# Substitutions in a nanobody against a Bacteroidales Fic family protein

The target was a Fic family protein from Bacteroidales.

Target sequence: MKLILAIGVVEMSVKEMLTALELKERKSFISLYLNPAINEGYVSMLYSDSPRHPHQKYLLTIKGLAVYNEFKEMEK

Starting nanobody (VHH), numbered sequentially along the chain: QLQLVESGGGLVQAGGSMRLSCAASGTSLLLNVGWHRQAPGKQRELVAKIFGTLTYYDDSVKGRFTISRDNTKNTVYLQMNSLKVEDTAVYYCAAIDYSRGVRYYWGQGTQVTVSS

Computed backbone of the complex, before any changes:
């Protein structure tokens, strides 16, 4: 999944993820990519107790890291 | 409960080297650890990060700083070479504990001062 590869080792805001993926539409990005990745357990909020935190960031879970490594093995 | 203890900071002349350590107490494995720094009057910034075997470095420190982990000591290191006055800051380690959801922990910080 491109989102997992874009995040990698860091924590990213929605803006940072959009920039890394060269996307402009925030609402569709959240509904089509971000929320599914969170619901599937690949991505987590950094401030999980405050979902609307003004400086919220997102990071890979351990499950997400495993998928990242699988994709990297498939790439050169 | 995870406690992080930074050590290794101090005064060093420009061009010199220094190694910071971030040791964890307790049983949590240091899988996802970052070094951040905060200079006077500036915002805290990420300097280097390690997550499993993956590493990240800010452009300002690439080639000069190296992050590494020793699992036998449950310790993460930041080796800082070719230090510049601009590297002067309080350095903090921060760890993410995944054992009961994502929980973010900070050390107390260690001062690094680079003199010309």
């Amino acid at each position: 999944m491109k989102l997992i590869l874009a995040i990698g080792v860091v924590e990213m805001s929605v803006k940072e993820m959009l920039t890394a993926l060269e996307l402009k539409e925030r609402k569709s990005f959240i509904s089509l990519y971000l929320n599914p990745a969170i619901n599937e357990g690949y991505v987590s909020m950094l401030y999980s107790d405050s979902p609307r935190h003004p400086h919220q960031k997102y990071l890979l879970t351990i499950k997400g890291l495993a998928v990242y490594n699988e994709f990297k093995e498939m790439e050169k | 409960q995870l406690q992080l203890v930074e050590s290794g900071g101090g005064l060093v002349q420009a061009g010199g080297s220094m190694r910071l350590s971030c040791a964890a107490s307790g049983t949590s494995l240091l899988l996802n650890v970052g070094w951040h720094r905060q200079a006077p009057g500036k915002q805290r910034e990420l300097v280097a990060k390690i997550f499993g075997t993956l590493t990240y470095y800010d452009d300002s420190v690439k080639g000069r700083f190296t992050i590494s982990r020793d699992n036998t000591k449950n310790t993460v290191y930041l080796q800082m070479n070719s230090l510049k006055v601009e590297d002067t800051a309080v350095y903090y380690c921060a760890a993410i504990d995944y054992s009961r959801g994502v929980r973010y922990y900070w050390g107390q910080g260690t001062q690094v001062t680079v003199s010309s």

All structures and binding outcomes here were computed predictions, not experimental measurements.

## Y56F/Y104T

Y56F/Y104T was predicted to make the nanobody hold the target less tightly. In the starting design, Y56 in CDR2 lay against target V9 and V10, and Y104 in CDR3 against target L46. The mutant could not be placed reliably on the target, and the effects of losing the Y56 hydroxyl and the Y104 ring could not be separated. The starting design remained the current lead.

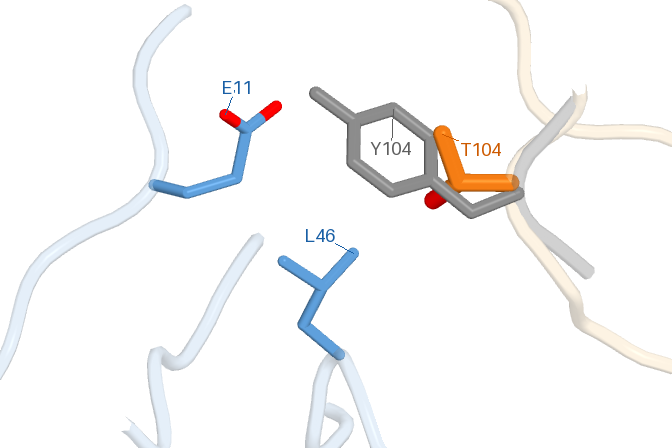
Y104T overlaid on the earlier design's pose near target E11 and L46, with the old side chain gray, the new one orange and target residues blue. The close-ups each come from a single predicted structure, whose polar contacts are dashed; the text counts only contacts that most of the models share.

## Y56I

The Y56I mutant underperformed the current lead in modelled binding. No dependable binding geometry emerged once the tyrosine resting on target V9 and V10 was replaced. Isoleucine is hydrophobic but shorter and branched, suggesting that these valines called for a particular shape or reach.

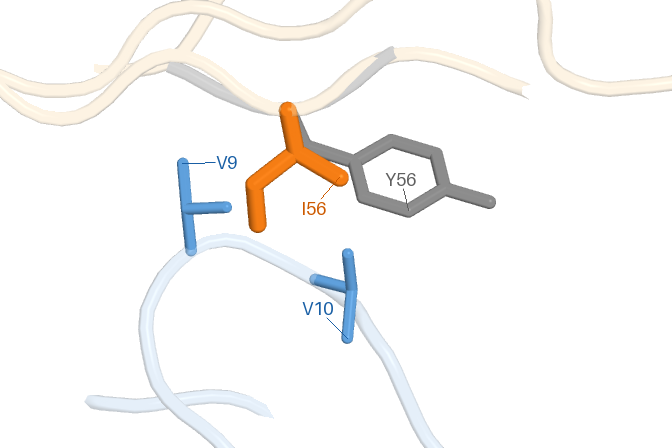
Y56I overlaid on the earlier design's pose, with target V9 and V10.

## T55A

Of the current lead and the T55A mutant, the better predicted binder was the lead. T55 in CDR2 only grazed target V9, yet the mutant had no well-defined placement. The contacts did not explain this result.

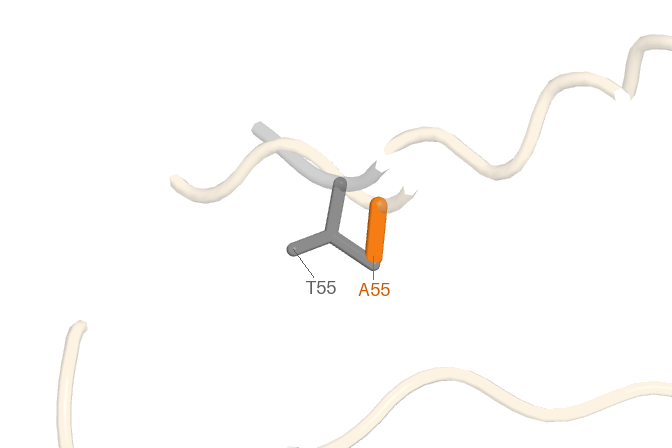
T55A, with no target residue close enough to be drawn.

## Y104R

Computed affinity after Y104R stood above that of the current lead. Arginine kept the tyrosine's contact with target L46 and added a salt bridge to target E11 and a hydrogen bond to target Y47. Binder V102 also gained contact with target S44. Arginine probably suited this mixed surface because its aliphatic stem could cover the leucine while its charged tip reached polar partners. Y104R was carried forward.

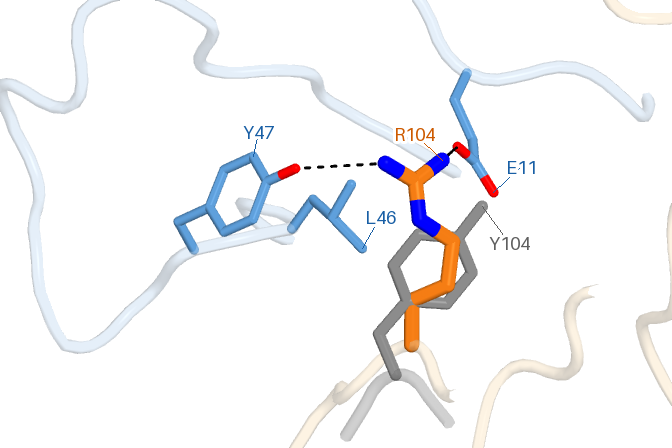
Y104R with target E11, L46 and Y47.

## L54F

The predicted effect of L54F was stronger binding. Leucine at this CDR2 position touched target V9, L65 and Y68. Phenylalanine retained those partners and extended along the target helix to N69 and K72, so the gain plausibly came from the larger ring covering more surface. L54F joined Y104R in the current lead.

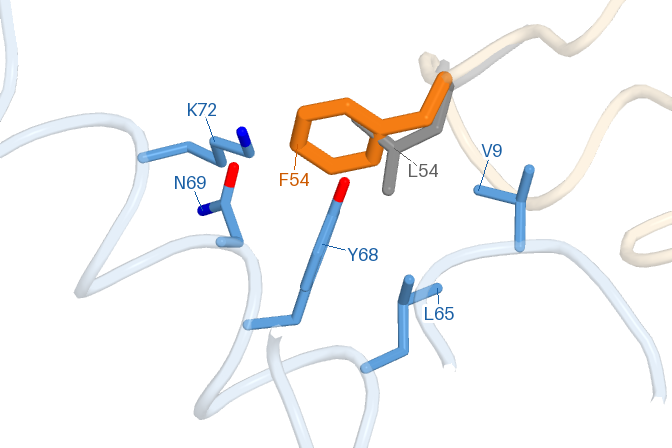
L54F with target V9, L65, Y68, N69 and K72.

## F51S

The F51S substitution sharply reduced predicted affinity. F51 in CDR2 had nestled against target V9, L60 and L65, and with serine the complex became uncertain. A small polar side chain presumably left this hydrophobic patch uncovered.

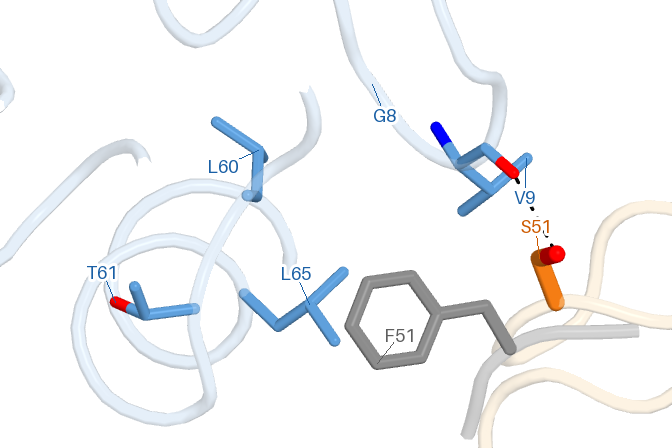
F51S with target G8, V9, L60, T61 and L65.

## L31I/R103K

Put simply, L31I/R103K made the nanobody bind more tightly in the prediction. Isoleucine at CDR1 position 31 met target I62, as leucine had. In CDR3, R103 had formed a salt bridge with target D49, whereas K103 had no persistent partner. These contacts did not account for the improvement, and neither substitution was tested alone. Both were carried forward.

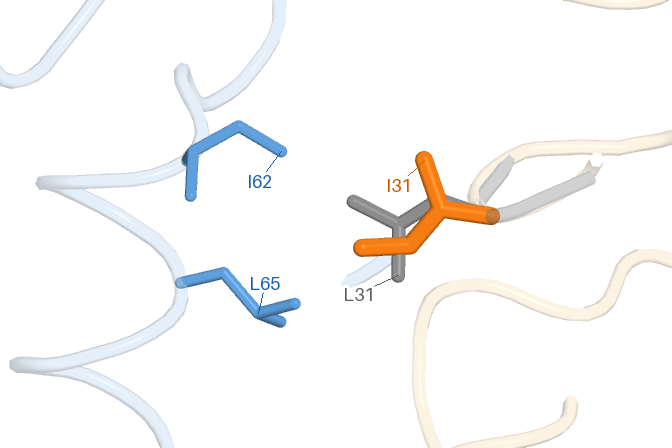
L31I with target I62 and L65.

## T53D/F54L

Modelled binding of the T53D/F54L mutant fell short of the current lead's. Neither threonine nor aspartate at CDR2 position 53 engaged the target consistently, while the return to leucine at 54 gave up target N69 and K72. That smaller footprint was a plausible cause, although an effect of the new negative charge could not be excluded.

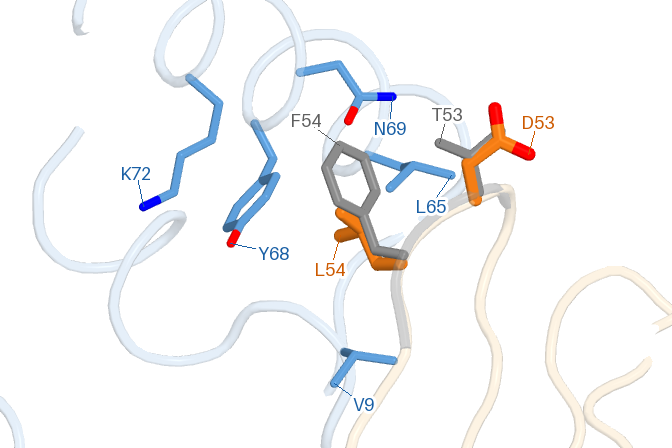
T53D/F54L with target V9, L65, Y68, N69 and K72.

## F51R

Between the current lead and the F51R mutant, the lead was by far the better predicted binder. No reliable arrangement replaced the ring's packing against target V9, L60 and L65. Arginine is large, but its charge was probably costly to bury among these nonpolar residues.

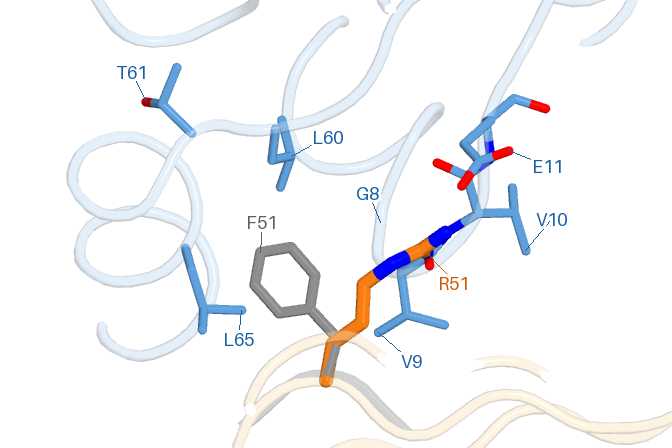
F51R overlaid on the earlier design's pose, with target residues including V9, E11, L60 and L65.

## Y98L

Expected affinity after Y98L stood far below that of the current lead. Y98 in CDR3 had hydrogen-bonded to the backbone of target L60 and lain against target T61 and I62, of which leucine kept only I62.

Contacts also shifted elsewhere. Binder I96 gained target E11 and L46, binder V102 exchanged target S44 and L59 for L46, and binder K49 lost its packing against target E11. The tyrosine therefore appeared to help position CDR3, and the new contacts did not make up for its loss.

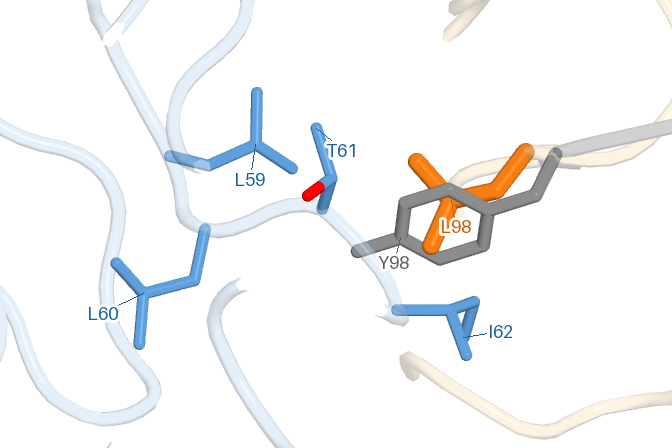
Y98L with target L59, L60, T61 and I62.

## R104E

The computed effect of R104E was weaker binding. Glutamate still touched target L46, but it lost the hydrogen bond to target Y47 and put a negative charge beside target E11, where the salt bridge had been. Binder K49 no longer packed against E11, and binder V102 picked up target L46. Together with Y104R, this suggested that the site favored a positive charge.

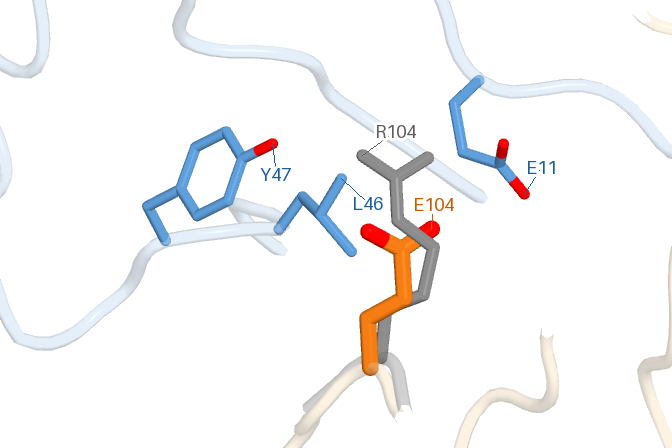
R104E with target E11, L46 and Y47.

## Y98D

The Y98D substitution greatly lowered modelled affinity. The mutant had no trustworthy bound structure. Aspartate was probably too short and polar to cover target T61 and I62, and it lacked the tyrosine's ability to donate a side-chain hydrogen bond near the target L60 backbone.

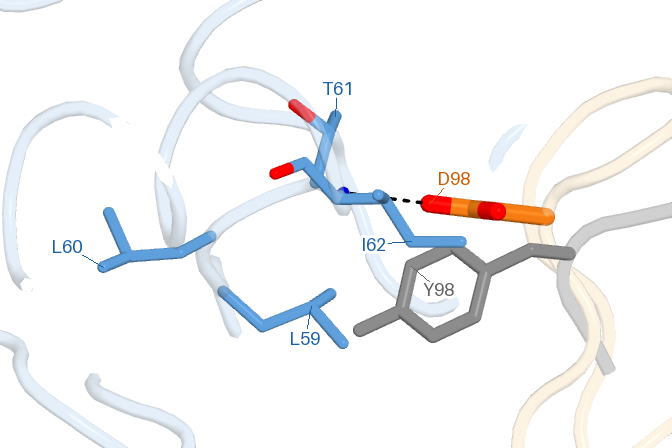
Y98D with target L59, L60, T61 and I62.

## F51I

F51I was predicted to make the nanobody hold the target much less tightly. As with serine and arginine, the binding geometry was unresolved. Because isoleucine preserved hydrophobicity, the patch formed by target V9, L60 and L65 seemed to require the size or flat shape of the ring as well.

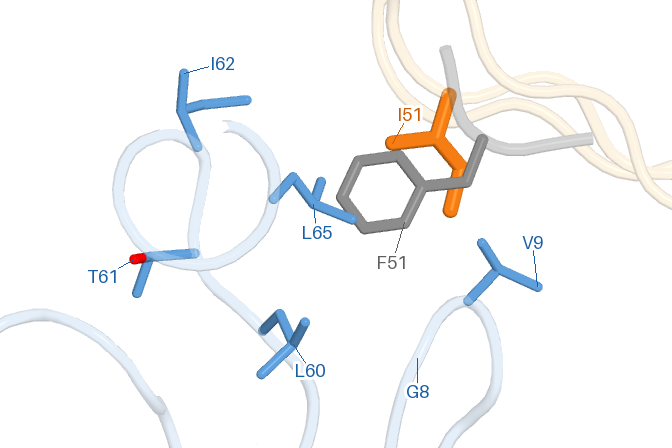
F51I with target G8, V9, L60, T61, I62 and L65.

## F54L

The F54L mutant underperformed the current lead in predicted binding. Leucine kept target V9, L65 and Y68 but no longer reached N69 or K72, and binder I31 lost contact with target I62. The reversion was thus unfavorable even without T53D, supporting the value of a ring along this helix.

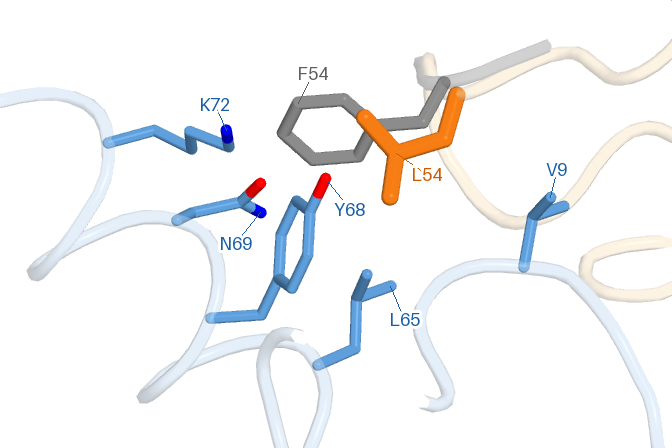
F54L with target V9, L65, Y68, N69 and K72.

## I96N

Of the current lead and the I96N mutant, the lead was expected to bind far better. I96 in CDR3 had rested on target L59, and the mutant could not be positioned with confidence. A polar amide was likely a poor partner for that leucine, though a change in loop shape was also possible.

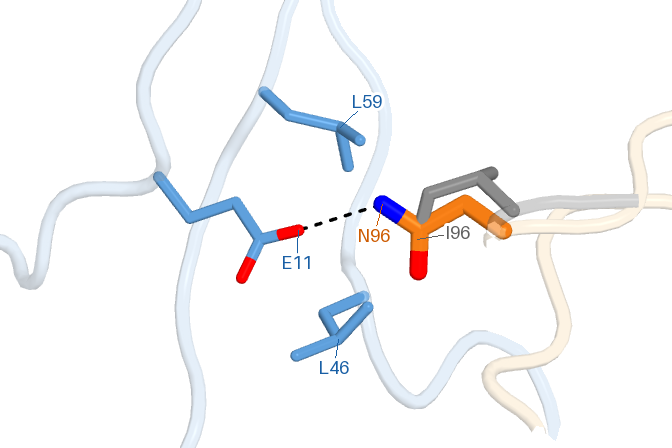
I96N with target E11, L46 and L59.

## F51S/Y98L

Predicted affinity after F51S/Y98L lay far below that of the current lead. The mutant lacked both the ring facing target V9, L60 and L65 and the tyrosine bonded to the target L60 backbone, and it gave no convincing complex. Each substitution had already caused a large loss alone.

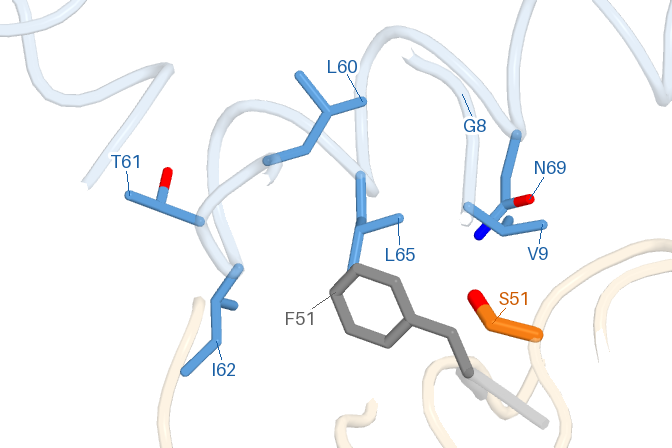
F51S with target residues including V9, L60, I62 and L65.

## F54Y

With F54Y, modelled binding became neither appreciably stronger nor weaker. Tyrosine preserved the contacts with target V9, L65, Y68, N69 and K72 and added a hydrogen bond to N69. The shared ring apparently supplied the benefit, while the new bond may only have repaid the cost of removing water from the hydroxyl. The current lead kept F54.

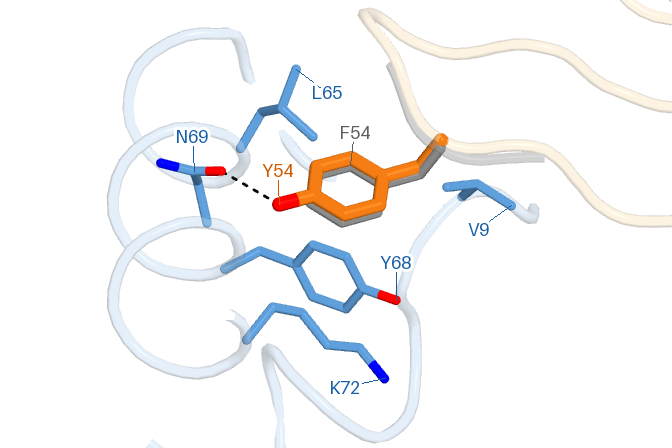
F54Y with target V9, L65, Y68, N69 and K72.

## F54E/V102H

The F54E/V102H substitutions severely reduced computed affinity. E54 touched target V9, Y68 and K72 and formed a salt bridge with K72, but lost L65 and N69. In CDR3, H102 kept target S44 and lost target L59.

Elsewhere, binder K103 gained a salt bridge to target D49, binder K49 stopped packing against target E11, and binder R104 lost its hydrogen bond to target Y47. The new salt bridges seemingly could not offset the lost contacts, although the decline could not be assigned to either substitution. Neither was retained.

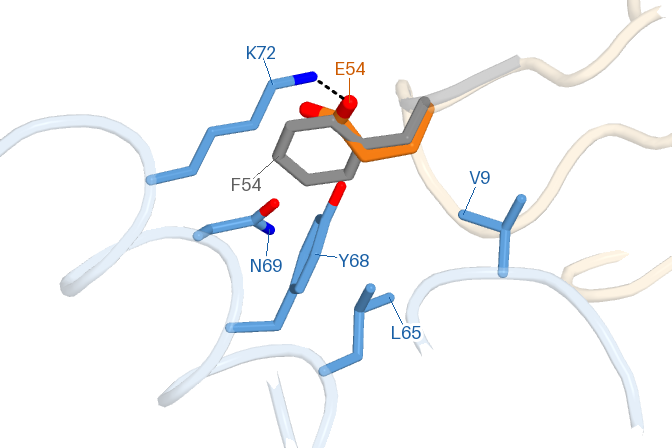
F54E with target V9, L65, Y68, N69 and K72.

## L31I/L54F/R103K/Y104R

The best design overall carried L31I/L54F/R103K/Y104R. It was predicted to bind far better than the starting nanobody, and its interface was modelled with moderate confidence.

Final sequence: QLQLVESGGGLVQAGGSMRLSCAASGTSLLINVGWHRQAPGKQRELVAKIFGTFTYYDDSVKGRFTISRDNTKNTVYLQMNSLKVEDTAVYYCAAIDYSRGVKRYWGQGTQVTVSS

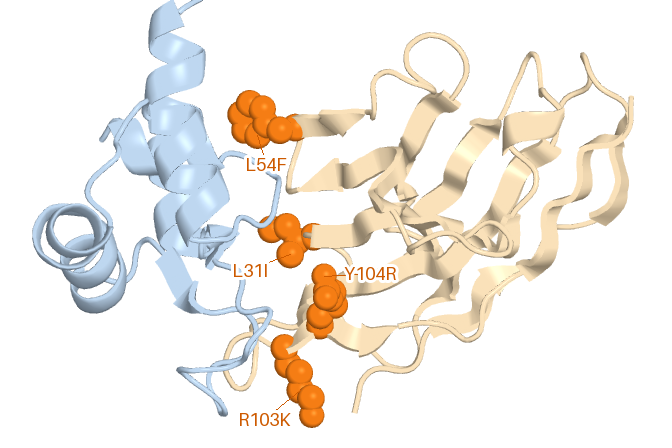
The whole final complex, with the target pale blue, the binder pale orange and the side chains that differ from the start as orange spheres.

## What the predictions favored

The predictions favored an interface built on binder F51, I96 and Y98, where every replacement tried caused a large loss. These supplied an aromatic ring against target V9, L60 and L65, a nonpolar side chain against target L59, and a tyrosine spanning target T61 and I62 while bonding to the L60 backbone.

Around that core, binder position 54 did best with phenylalanine or tyrosine along the target helix, and position 104 with arginine beside target E11, L46 and Y47. Binder T55 and Y56 were best left unchanged. Binder I31, K49 and V102 completed the interface, with K49 also forming a salt bridge to target E11, but their individual contributions were not isolated.

The predictions disfavored exchanging the CDR2 rings or Y98 for aliphatic side chains, placing polar or charged groups on the hydrophobic patches, and putting a negative charge next to target E11. An added hydrogen bond or salt bridge did not by itself ensure better predicted binding, and the gains that could be traced to one substitution kept the existing packing while extending it.